# Tuning an antibody against a soapwort X8 domain

The surface this antibody covers is a patchwork of loops, short helices and a strand. A charged stretch near the target's N-terminus runs into a loop of small residues, and a later segment adds an exposed leucine and phenylalanine. The target is an X8 domain-containing protein from Saponaria officinalis, and the binder is an antibody Fv. None of these designs was made or tested, so every structure and binding effect is a prediction.

Target sequence: MLCILALILFTIVESREQRELRGVATTYCVAVDRASNAQLQGAINYVCSKGVNCGIIKPGGSCYNPNTLNFHASAVMNAYFKAHGAQGPFCAEGPLKNIGMLTFTDPSQGSCKFS

Starting Fv: VH: EVQLQQSGPELVQPGASVKISCKTSGYSNTYAIYHWVKQSHGKSLEWIGGIISSNSETSYKQSFKDKATLTVDKSSSTAYMELNSLTSEDSAVYYCATGGFAYWGQGTLVTVSA VL: DILLTQSPAILSVSPGERVSFSCRASQSVENALHWFQQRINGSPRLLIEYADSPASGIPSRFSGSGSGTDFTLTINSVESEDIADYYCQQINSLPLTFGSGTKLEIK

Computed backbone of the complex, before any changes:
């Protein structure tokens, strides 16, 4: 009885949050400048485990340069965010909670497109 | 139910400023992005700009950069738009929107007296 | 800025007829195109998001199609409550832009 009520309430809350948190396509998710290397690597590992094409941040990938951990994390974090409809929670989920930042500013560089 | 409640109509003199509020109820949302839209009488909708609640970052259409200032108070779930140096060209209904444009305020009529 | 051109400016139809609204973008917006309904004295109402996905609570008679530069909103059997202005909006690039609108009249 209690478990069924909790599931129903969770579903209702989740639906309202998803609708209300829906962003627009011109929003990006990036890692904050103050993020530690451990946090950045944790974010990369997380989003790559969720099916993001992380080949883009490997040598020869479109987002390998600039070769910094912050840029690599930002590129795959943003790919994850866009794959989920550019919704705010996907920039703050799990390991991203303390390092993900929404922005209107396109962080694309060279061959790396954040779109 | 999510509701965006805007402040009431404004009748102002040329050169004045007005600050319109947009309060979200039925949900507290630290990730909300608020957009502001102008609609002059009998005309289409024009995007003014947007603000990200979590960090107060703004983006403006170029023509509104010197006209509008967007702010947000996260603790009260309220977004604000201030219009400065008002002229008759600024007379319009102004809307706030959030949730990827799924939710709209009721509009605020601003009339700049001749 | 991406210009959205809506045609025609006015559609006049009888209840039960099928009607289509056209929106053309000056450059590709991929699928990042929304449709809105605005009744007299009302706020805009999101009908279709991302070209073809009905928003929550939208009647099944509304549908959207298209990608790139050419987009269509369709009402498969118009009802009298559909009297409104209809706008497209692109959300692909800043600044966000709206079309000029199409007024739907019901005979």
């Amino acid at each position: 009885m209690l478990c069924i009520l909790a599931l129903i309430l969770f579903t209702i809350v989740e639906s309202r949050e998803q609708r209300e948190l829906r962003g627009v396509a011109t929003t990006y998710c990036v890692a904050v400048d103050r993020a530690s290397n451990a946090q950045l690597q944790g974010a990369i590992n997380y989003v790559c485990s969720k099916g993001v094409n992380c080949g883009i941040i490997k040598p020869g990938g479109s987002c390998y340069n600039p070769n910094t951990l912050n840029f690599h994390a930002s590129a795959v974090m943003n790919a994850y965010f866009k794959a989920h409809g550019a919704q705010g929670p996907f920039c703050a989920e799990g390991p991203l909670k303390n390092i993900g930042m929404l922005t209107f500013t396109d962080p694309s560089q060279g061959s790396c497109k954040f779109s | 139910e999510v509701q965006l409640q805007q402040s009431g109509p404004e009748l102002v003199q040329p050169g004045a400023s007005v600050k319109i509020s947009c309060k979200t109820s039925g949900y507290s949302n630290t990730y909300a992005i608020y957009h502001w839209v102008k609609q002059s009488h009998g005309k289409s909708l024009e995007w003014i700009g947007g603000i990200i609640s979590s960090n107060s970052e703004t983006s403006y259409k170029q023509s509104f950069k010197d006209k509008a200032t967007l702010t947000v108070d996260k603790s009260s779930s309220t977004a604000y738009m201030e219009l400065n140096s008002l002229t008759s060209e600024d007379s319009a209904v102004y809307y706030c929107a959030t949730g990827g444009f799924a939710y709209w305020g009721q509009g605020t009529l601003v009339t700049v007296s001749a | 800025d991406i210009l959205l051109t809506q045609s025609p400016a006015i559609l006049s139809v009888s209840p039960g007829e099928r009607v289509s609204f056209s929106c053309r973008a000056s450059q590709s917006v991929e699928n990042a195109l929304h449709w809105f309904q605005q009744r007299i004295n009302g706020s805009p109402r999101l009908l279709i998001e991302y070209a073809d996905s009905p928003a929550s609570g939208i009647p099944s008679r509304f549908s959207g199609s298209g990608s790139g530069t050419d987009f269509t909103l369709t009402i498969n059997s118009v009802e009298s409550e559909d009297i409104a202005d209809y706008y497209c909006q692109q959300i692909n690039s800043l600044p966000l832009t709206f079309g000029s609108g199409t007024k739907l009249e019901i005979k």

Antibody residues carry H: for the heavy chain or L: for the light chain, and target residues have no prefix. Numbering is sequential along each chain. Each variant is built on, and compared with, the baseline: the best design so far.

At the start, H:Ile33, H:Ile52, H:Glu57, H:Ser59 and L:Leu94 gather around Phe104. H:Tyr31 rests against Gly88 and Ala92, H:Phe101 meets Val24, and L:Glu49 forms a salt bridge with Arg22.

## H:p.Ile52Trp

Per the model, H:p.Ile52Trp probably impairs recognition of the target. In CDR-H2, the isoleucine lies across Leu102, Thr103 and Phe104. Tryptophan trades Thr103 for Thr27, while H:Glu57 loses its packing against Phe104 and its hydrogen bond to that residue's backbone. The larger ring may crowd its neighbour. The starting design remains the baseline.

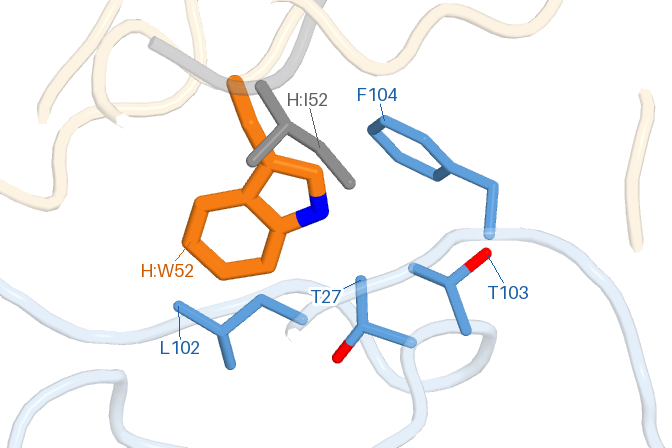
H:p.Ile52Trp, with the old side chain in gray, the new one in orange, and target residues Thr27, Leu102, Thr103 and Phe104 in blue. Only one of the repeated predictions is pictured each time, with dashes for its possible hydrogen bonds; only those that persist from model to model count as bonds in the text.

## H:p.Thr30Lys + L:p.Ala32Tyr

H:p.Thr30Lys + L:p.Ala32Tyr appears beneficial to predicted binding. In CDR-H1, a threonine with no lasting contact becomes a lysine that forms a salt bridge with Glu93. Next door, H:Tyr31 gains a hydrogen bond to Glu93 and packing against Glu93 and Leu102. The CDR-L1 position only grazes Ala25, before and after. The contacts point to the lysine, though the pair cannot separate the two effects. Both mutations enter the baseline.

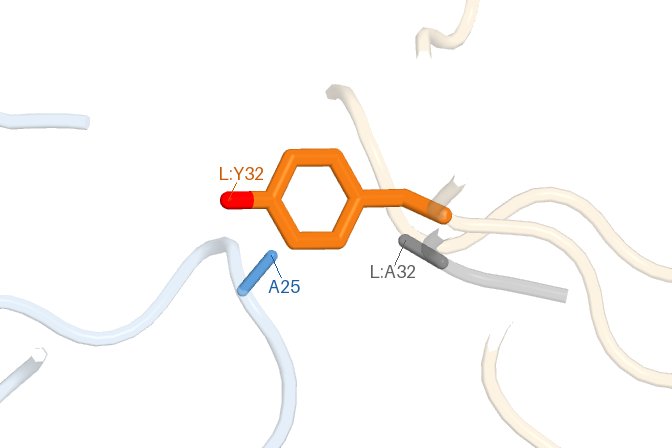
L:p.Ala32Tyr beside target residue Ala25.

## H:p.Ser28Thr + H:p.Gly99Asp

Per the run, H:p.Ser28Thr + H:p.Gly99Asp appears to compromise predicted binding severely. H:Thr28 loses the serine's faint contact with Leu21. In CDR-H3, aspartate forms a salt bridge with Arg22 where glycine merely skimmed Arg19, Glu20 and Arg22. However, the antibody shifts, and H:Lys30 and H:Tyr31 both let go of Glu93. The new charge pair and fresh light-chain contacts at Gly23 and Val24 apparently cannot compensate.

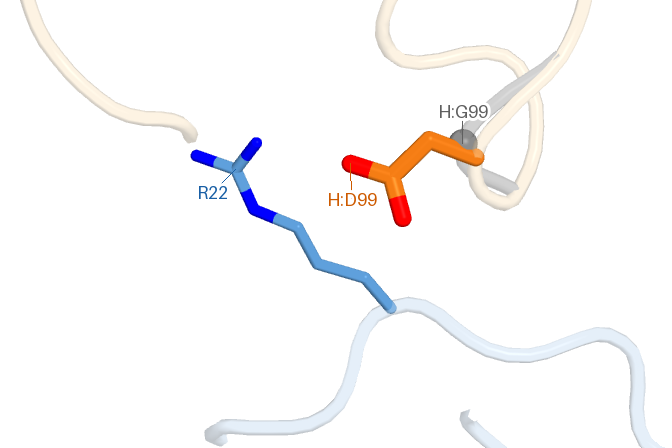
H:p.Gly99Asp near target residue Arg22, with the old binder laid onto the new pose.

## L:p.Tyr32Ala + L:p.Ala55Met

Per the model, L:p.Tyr32Ala + L:p.Ala55Met probably enhances recognition of the target. Restoring L:Ala32 gives up only a glancing contact with Ala25. In CDR-L2, methionine reaches Arg19, which alanine did not engage. Its flexible, nonpolar side chain plausibly suits the arginine's hydrocarbon stem, although either mutation could contribute. Both carry forward, alongside H:Lys30.

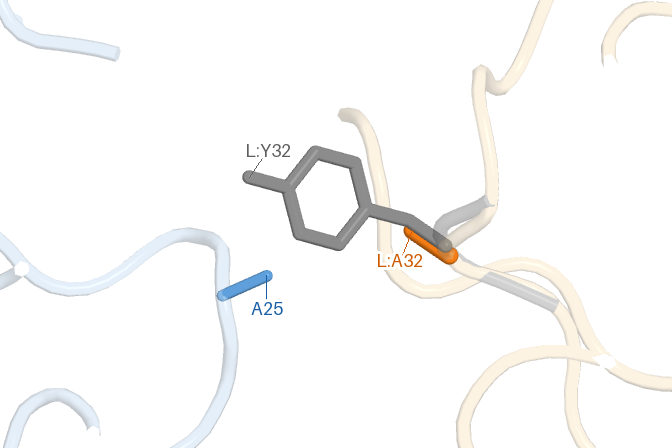
L:p.Tyr32Ala beside target residue Ala25.

## H:p.Phe101Tyr + L:p.Leu94Ser

H:p.Phe101Tyr + L:p.Leu94Ser appears detrimental to modelled binding. The tyrosine loses the phenylalanine's light touch on Val24. In CDR-L3, leucine sits against Thr26 and Phe104, whereas serine scarcely reaches Thr26. Lost nonpolar packing is a reasonable explanation, even with a new hydrogen bond from H:Tyr31 to the Ala92 backbone.

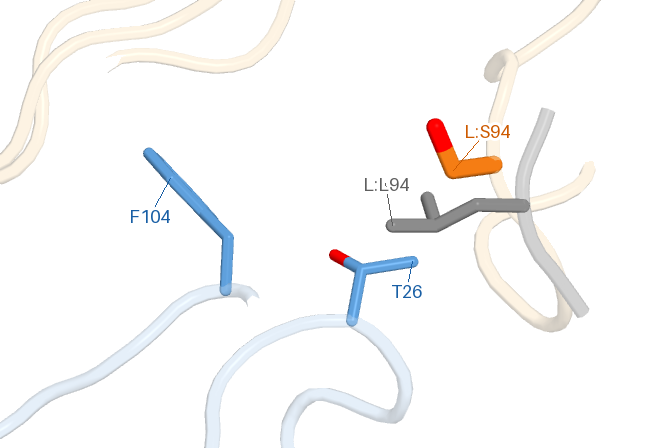
L:p.Leu94Ser with target residues Thr26 and Phe104.

## H:p.Tyr31Ile + H:p.Ile52Glu

Per the run, H:p.Tyr31Ile + H:p.Ile52Glu appears to weaken predicted binding drastically. In the baseline, H:Tyr31 covers Gly88, Pro89, Ala92, Glu93 and Leu102 and hydrogen-bonds to Glu93, while H:Ile52 covers Leu102 through Phe104. The variant cannot be placed reliably, so its contacts are unknown. Removing a broad ring while putting a charge on a nonpolar patch could undermine both sites.

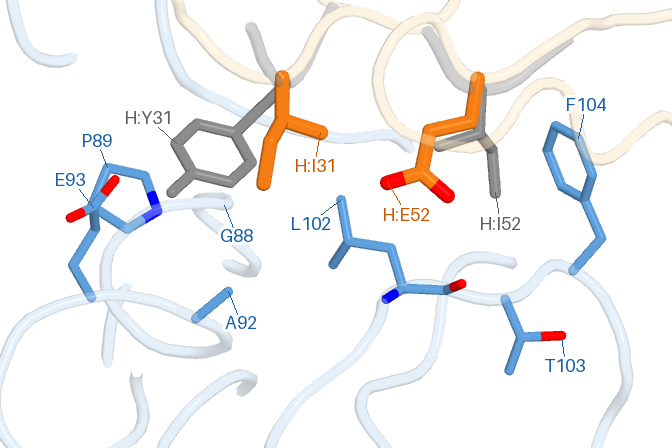
H:p.Tyr31Ile + H:p.Ile52Glu laid onto the earlier pose, near target residues including Ala92, Glu93, Leu102 and Phe104.

## H:p.Tyr31Arg + H:p.Ile52Asn

Per the model, H:p.Tyr31Arg + H:p.Ile52Asn probably impairs recognition severely. Again, no trustworthy pose emerges. Arginine could in principle pair with Glu93, but it lacks tyrosine's aromatic face, and asparagine is a polar stand-in for isoleucine beside Leu102 and Phe104. Which change costs more remains open.

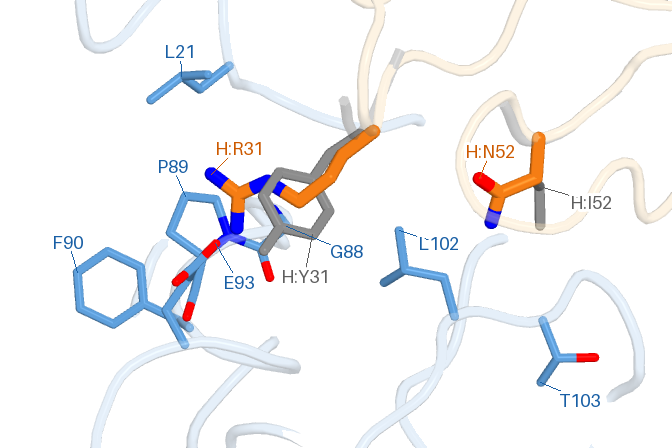
H:p.Tyr31Arg + H:p.Ile52Asn laid onto the earlier pose, near target residues including Leu21, Pro89, Glu93 and Leu102.

## H:p.Asn29Ser + L:p.Ile91Thr

H:p.Asn29Ser + L:p.Ile91Thr appears inconsequential for predicted binding. Neither residue at the heavy-chain position holds a contact. L:Ile91 only brushes Val24, Ala25 and Thr26, and threonine still brushes the latter two. Little changes at the interface, and the baseline stays.

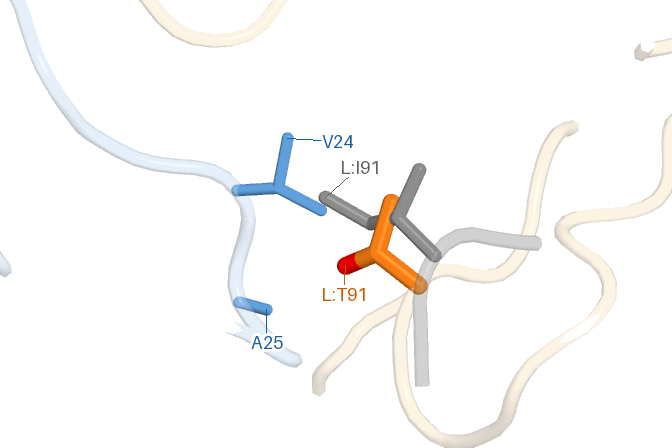
L:p.Ile91Thr with target residues Val24 and Ala25.

## H:p.Tyr103Leu + L:p.Tyr50Phe

Per the run, H:p.Tyr103Leu + L:p.Tyr50Phe appears neutral for computed binding. H:Tyr103 in CDR-H3 leans on Glu20, and L:Tyr50 in CDR-L2 leans on Arg22. Neither replacement keeps a steady contact, which suggests that this packing is dispensable. The variant is not adopted.

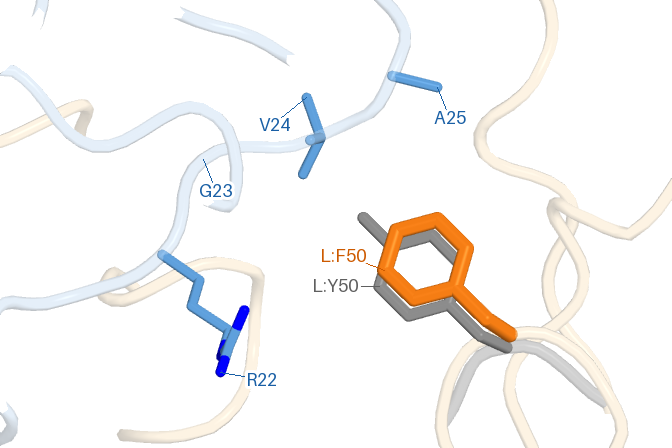
L:p.Tyr50Phe alongside target residues Arg22 through Ala25.

## H:p.Ile52Val

Per the model, H:p.Ile52Val probably impairs recognition by a wide margin. Valine keeps Leu102 and Phe104 but no longer packs against Thr103. That modest change does not fully explain so large a penalty. Together with the tryptophan result, it suggests a closely fitted site where shape matters as well as hydrophobicity.

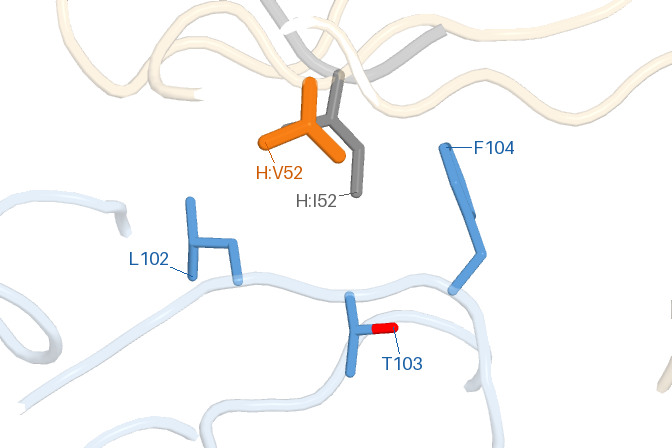
H:p.Ile52Val with target residues Leu102, Thr103 and Phe104.

## H:p.Asn55Trp + H:p.Gly99Arg

H:p.Asn55Trp + H:p.Gly99Arg appears highly detrimental to predicted binding. In CDR-H2, tryptophan retains the hydrogen bond to the Leu102 backbone and adds packing against Met101 and Leu102. H:Arg99 finds no stable partner, and L:Glu49 loses a salt bridge it makes with Arg19 in the baseline. As with the earlier aspartate, there may be little room for a side chain at H:Gly99, though neither variant isolates that position.

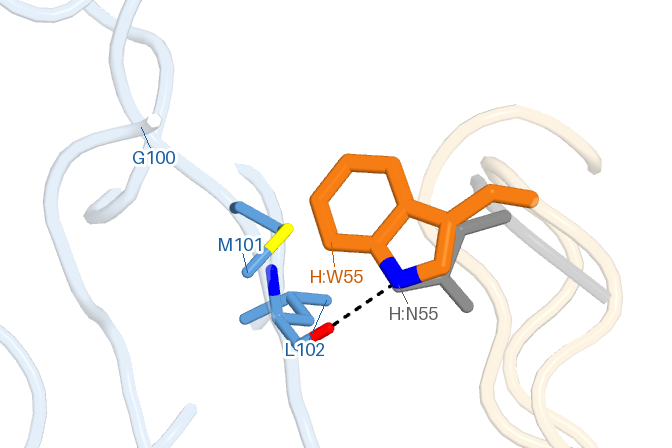
H:p.Asn55Trp near target residues Gly100, Met101 and Leu102, with the old binder laid onto the new pose.

## L:p.Asn92Thr

Per the run, L:p.Asn92Thr appears neutral for predicted binding. Both residues at this CDR-L3 position just graze Thr26. The salt bridge between L:Glu49 and Arg19 disappears here too, so its loss alone is unlikely to explain the previous variant's decline. The baseline is unchanged.

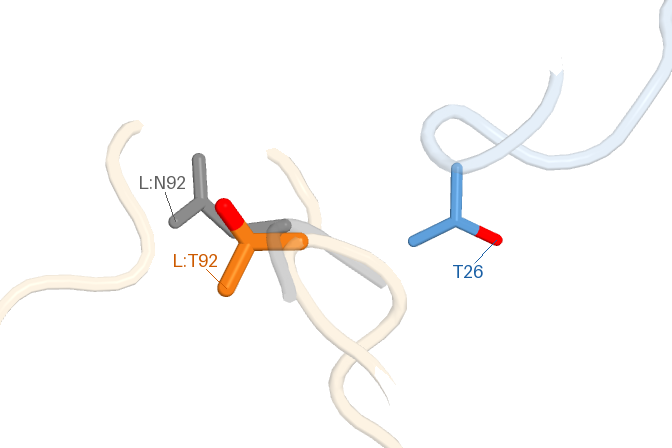
L:p.Asn92Thr beside target residue Thr26.

## H:p.Gly26Arg + L:p.Glu49Leu

Per the model, H:p.Gly26Arg + L:p.Glu49Leu probably impairs recognition sharply. L:Glu49, a framework residue, pairs with both Arg19 and Arg22, and uncharged leucine engages neither. H:Arg26 loses the glycine's slight contact with Glu20. The antibody also moves, separating H:Lys30 and H:Tyr31 from Glu93. Removing the arginines' countercharge is a likely cause, but the heavy-chain mutation may share the blame.

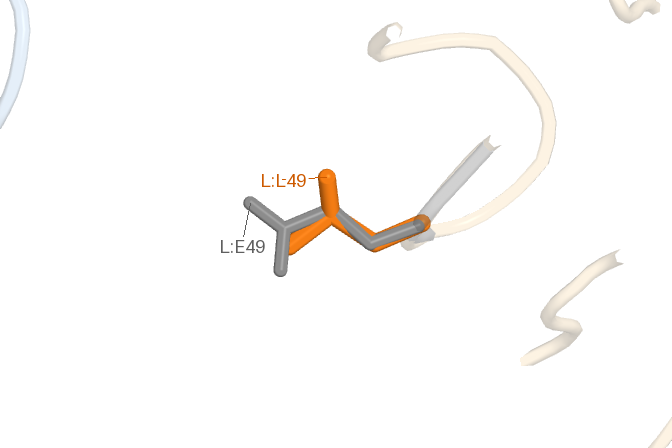
L:p.Glu49Leu, with the old binder laid onto the new pose and no target residue close enough to draw.

## H:p.Tyr27Leu + L:p.Tyr50Arg

H:p.Tyr27Leu + L:p.Tyr50Arg appears strongly detrimental to modelled binding. H:Tyr27 in CDR-H1 rests on Glu20 and hydrogen-bonds to its backbone, while leucine hardly reaches it. L:Arg50 replaces packing against Arg22 with a positive charge close by. H:Lys30 and H:Tyr31 also lose Glu93. Charge repulsion and the missing hydrogen bond could both contribute.

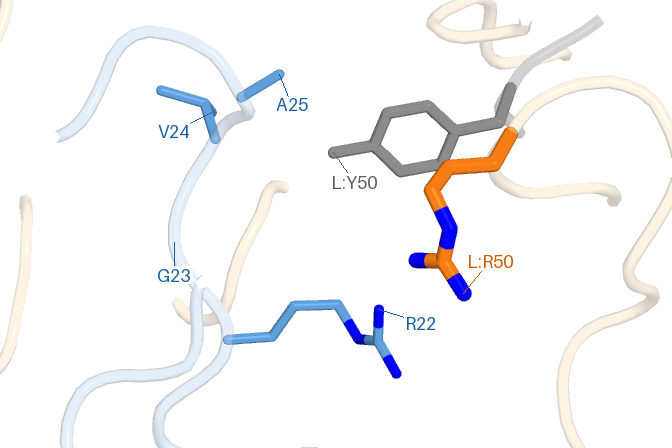
L:p.Tyr50Arg alongside target residues Arg22 through Ala25.

## H:p.Ile51Asn

Per the run, H:p.Ile51Asn appears to leave predicted binding about where it was. Old and new residues alike make only marginal contact with Phe104. Unlike its neighbour H:Ile52, this side chain seems to contribute little to the interface. The baseline keeps isoleucine.

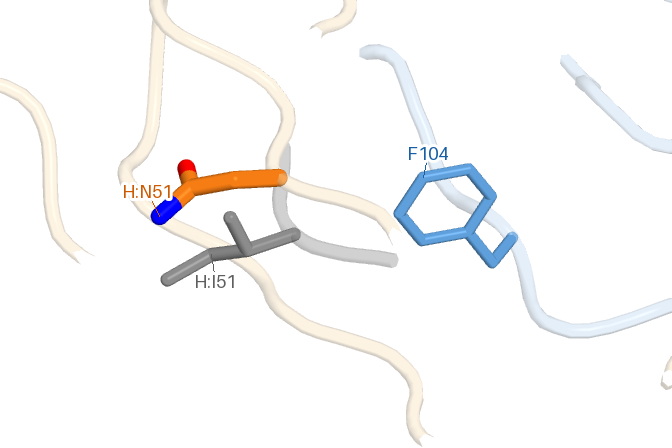
H:p.Ile51Asn near target residue Phe104.

## H:p.Thr58Trp + L:p.Leu94Ser

Per the model, H:p.Thr58Trp + L:p.Leu94Ser probably impairs recognition greatly. Despite its size, the CDR-H2 tryptophan only skims Phe104, as threonine does. L:Ser94 holds Thr26 but loses Phe104. The pose changes: H:Tyr27 gains Pro89 and H:Ile33 gains Leu102, but H:Tyr31 leaves Leu102, and the salt bridge and hydrogen bond to Glu93 break. Both variants with L:Ser94 fare poorly, which favors leucine without isolating its role.

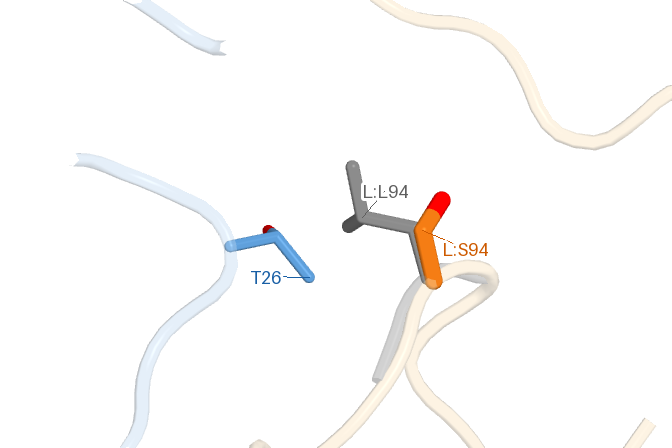
L:p.Leu94Ser near target residue Thr26, with the old binder laid onto the new pose.

## H:p.Gly50Glu + L:p.Tyr50Glu

H:p.Gly50Glu + L:p.Tyr50Glu appears severely detrimental to predicted binding. In the baseline, H:Gly50 lies at the edge of Phe104 and L:Tyr50 rests against Arg22. The variant yields no dependable pose to interpret. A glutamate near Arg22 looks attractive on paper, but the other adds bulk and charge beside a nonpolar ring, which might outweigh any gain.

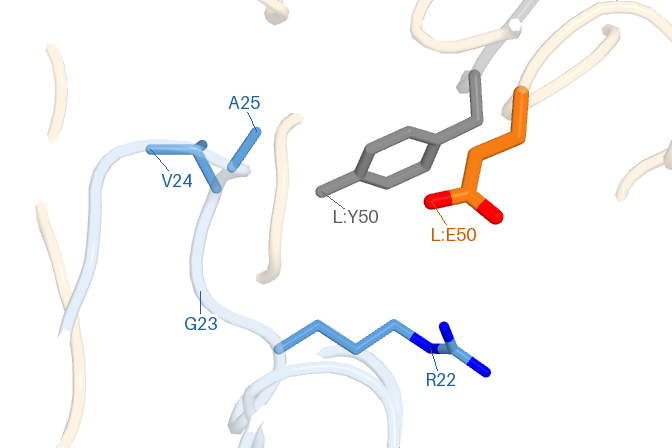
L:p.Tyr50Glu alongside target residues Arg22 through Ala25.

## H:p.Ala32Arg

Per the run, H:p.Ala32Arg appears to boost predicted binding substantially. The CDR-H1 alanine has no lasting contact, and arginine only brushes Glu20 and Leu21. Elsewhere, H:Asn29 settles against Leu21, H:Tyr31 hydrogen-bonds to the Ala92 backbone, and L:Tyr50 to the Ala25 backbone. Meanwhile, H:Lys30 loses its Glu93 salt bridge, H:Tyr31 leaves Leu102, and H:Ile33 leaves Thr27.

The arginine's own contacts do not explain the gain, which may come from a subtle resettling of the interface. The mutation joins the baseline.

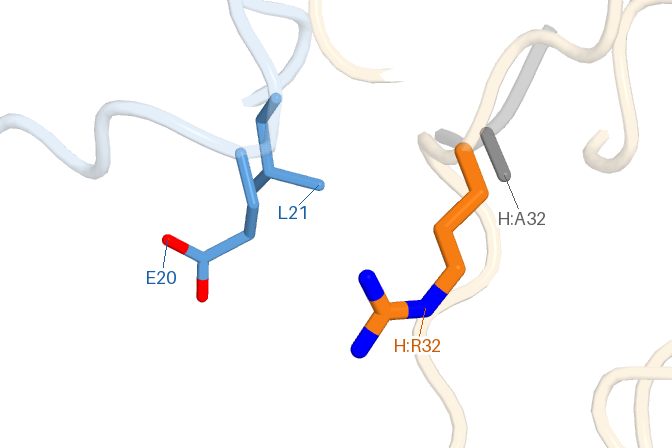
H:p.Ala32Arg with target residues Glu20 and Leu21.

## H:p.Thr30Lys + H:p.Ala32Arg + L:p.Ala55Met

The best design overall carries these three mutations. It is predicted to bind far better than the starting Fv, and its interface is modelled with confidence.

Final Fv: VH: EVQLQQSGPELVQPGASVKISCKTSGYSNKYRIYHWVKQSHGKSLEWIGGIISSNSETSYKQSFKDKATLTVDKSSSTAYMELNSLTSEDSAVYYCATGGFAYWGQGTLVTVSA VL: DILLTQSPAILSVSPGERVSFSCRASQSVENALHWFQQRINGSPRLLIEYADSPMSGIPSRFSGSGSGTDFTLTINSVESEDIADYYCQQINSLPLTFGSGTKLEIK

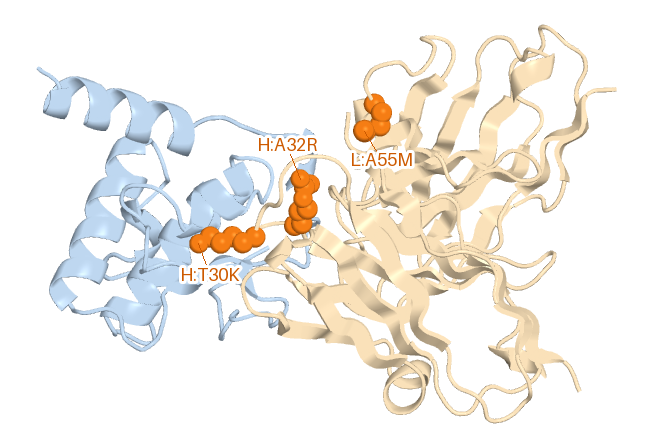
The whole final complex, with the target in pale blue, the binder in pale orange, and side chains that differ from the start as orange spheres.

## What this target wants from a binder

Around Leu102, Thr103 and Phe104, the predictions favor closely fitted nonpolar side chains. H:Ile52 is the clearest case, since both a larger and a smaller replacement fare worse. H:Ile33 adds packing, H:Asn55 and H:Glu57 supply hydrogen bonds, and L:Leu94 appears preferable to serine at nearby Thr26.

From Gly88 to Glu93, the modelled interface relies on H:Tyr31, which offers both a broad ring and hydrogen bonding. In the same loop, H:Arg32 is the only improvement demonstrated in isolation. H:Lys30 arrives in a favorable pair, but its salt bridge does not persist.

Along Arg19 to Arg22, the predictions favor an acid at L:Glu49, a flexible nonpolar chain at L:Met55, and a compact CDR-H3 whose H:Gly99 and H:Gly100 hydrogen-bond through their backbones.

Judging from paired mutations, they disfavor charged side chains in place of H:Gly99, H:Gly50 or L:Tyr50, polar replacements for H:Ile52, and losing H:Tyr31 or L:Glu49. A new salt bridge is not enough to improve predicted binding if the rest of the interface slips.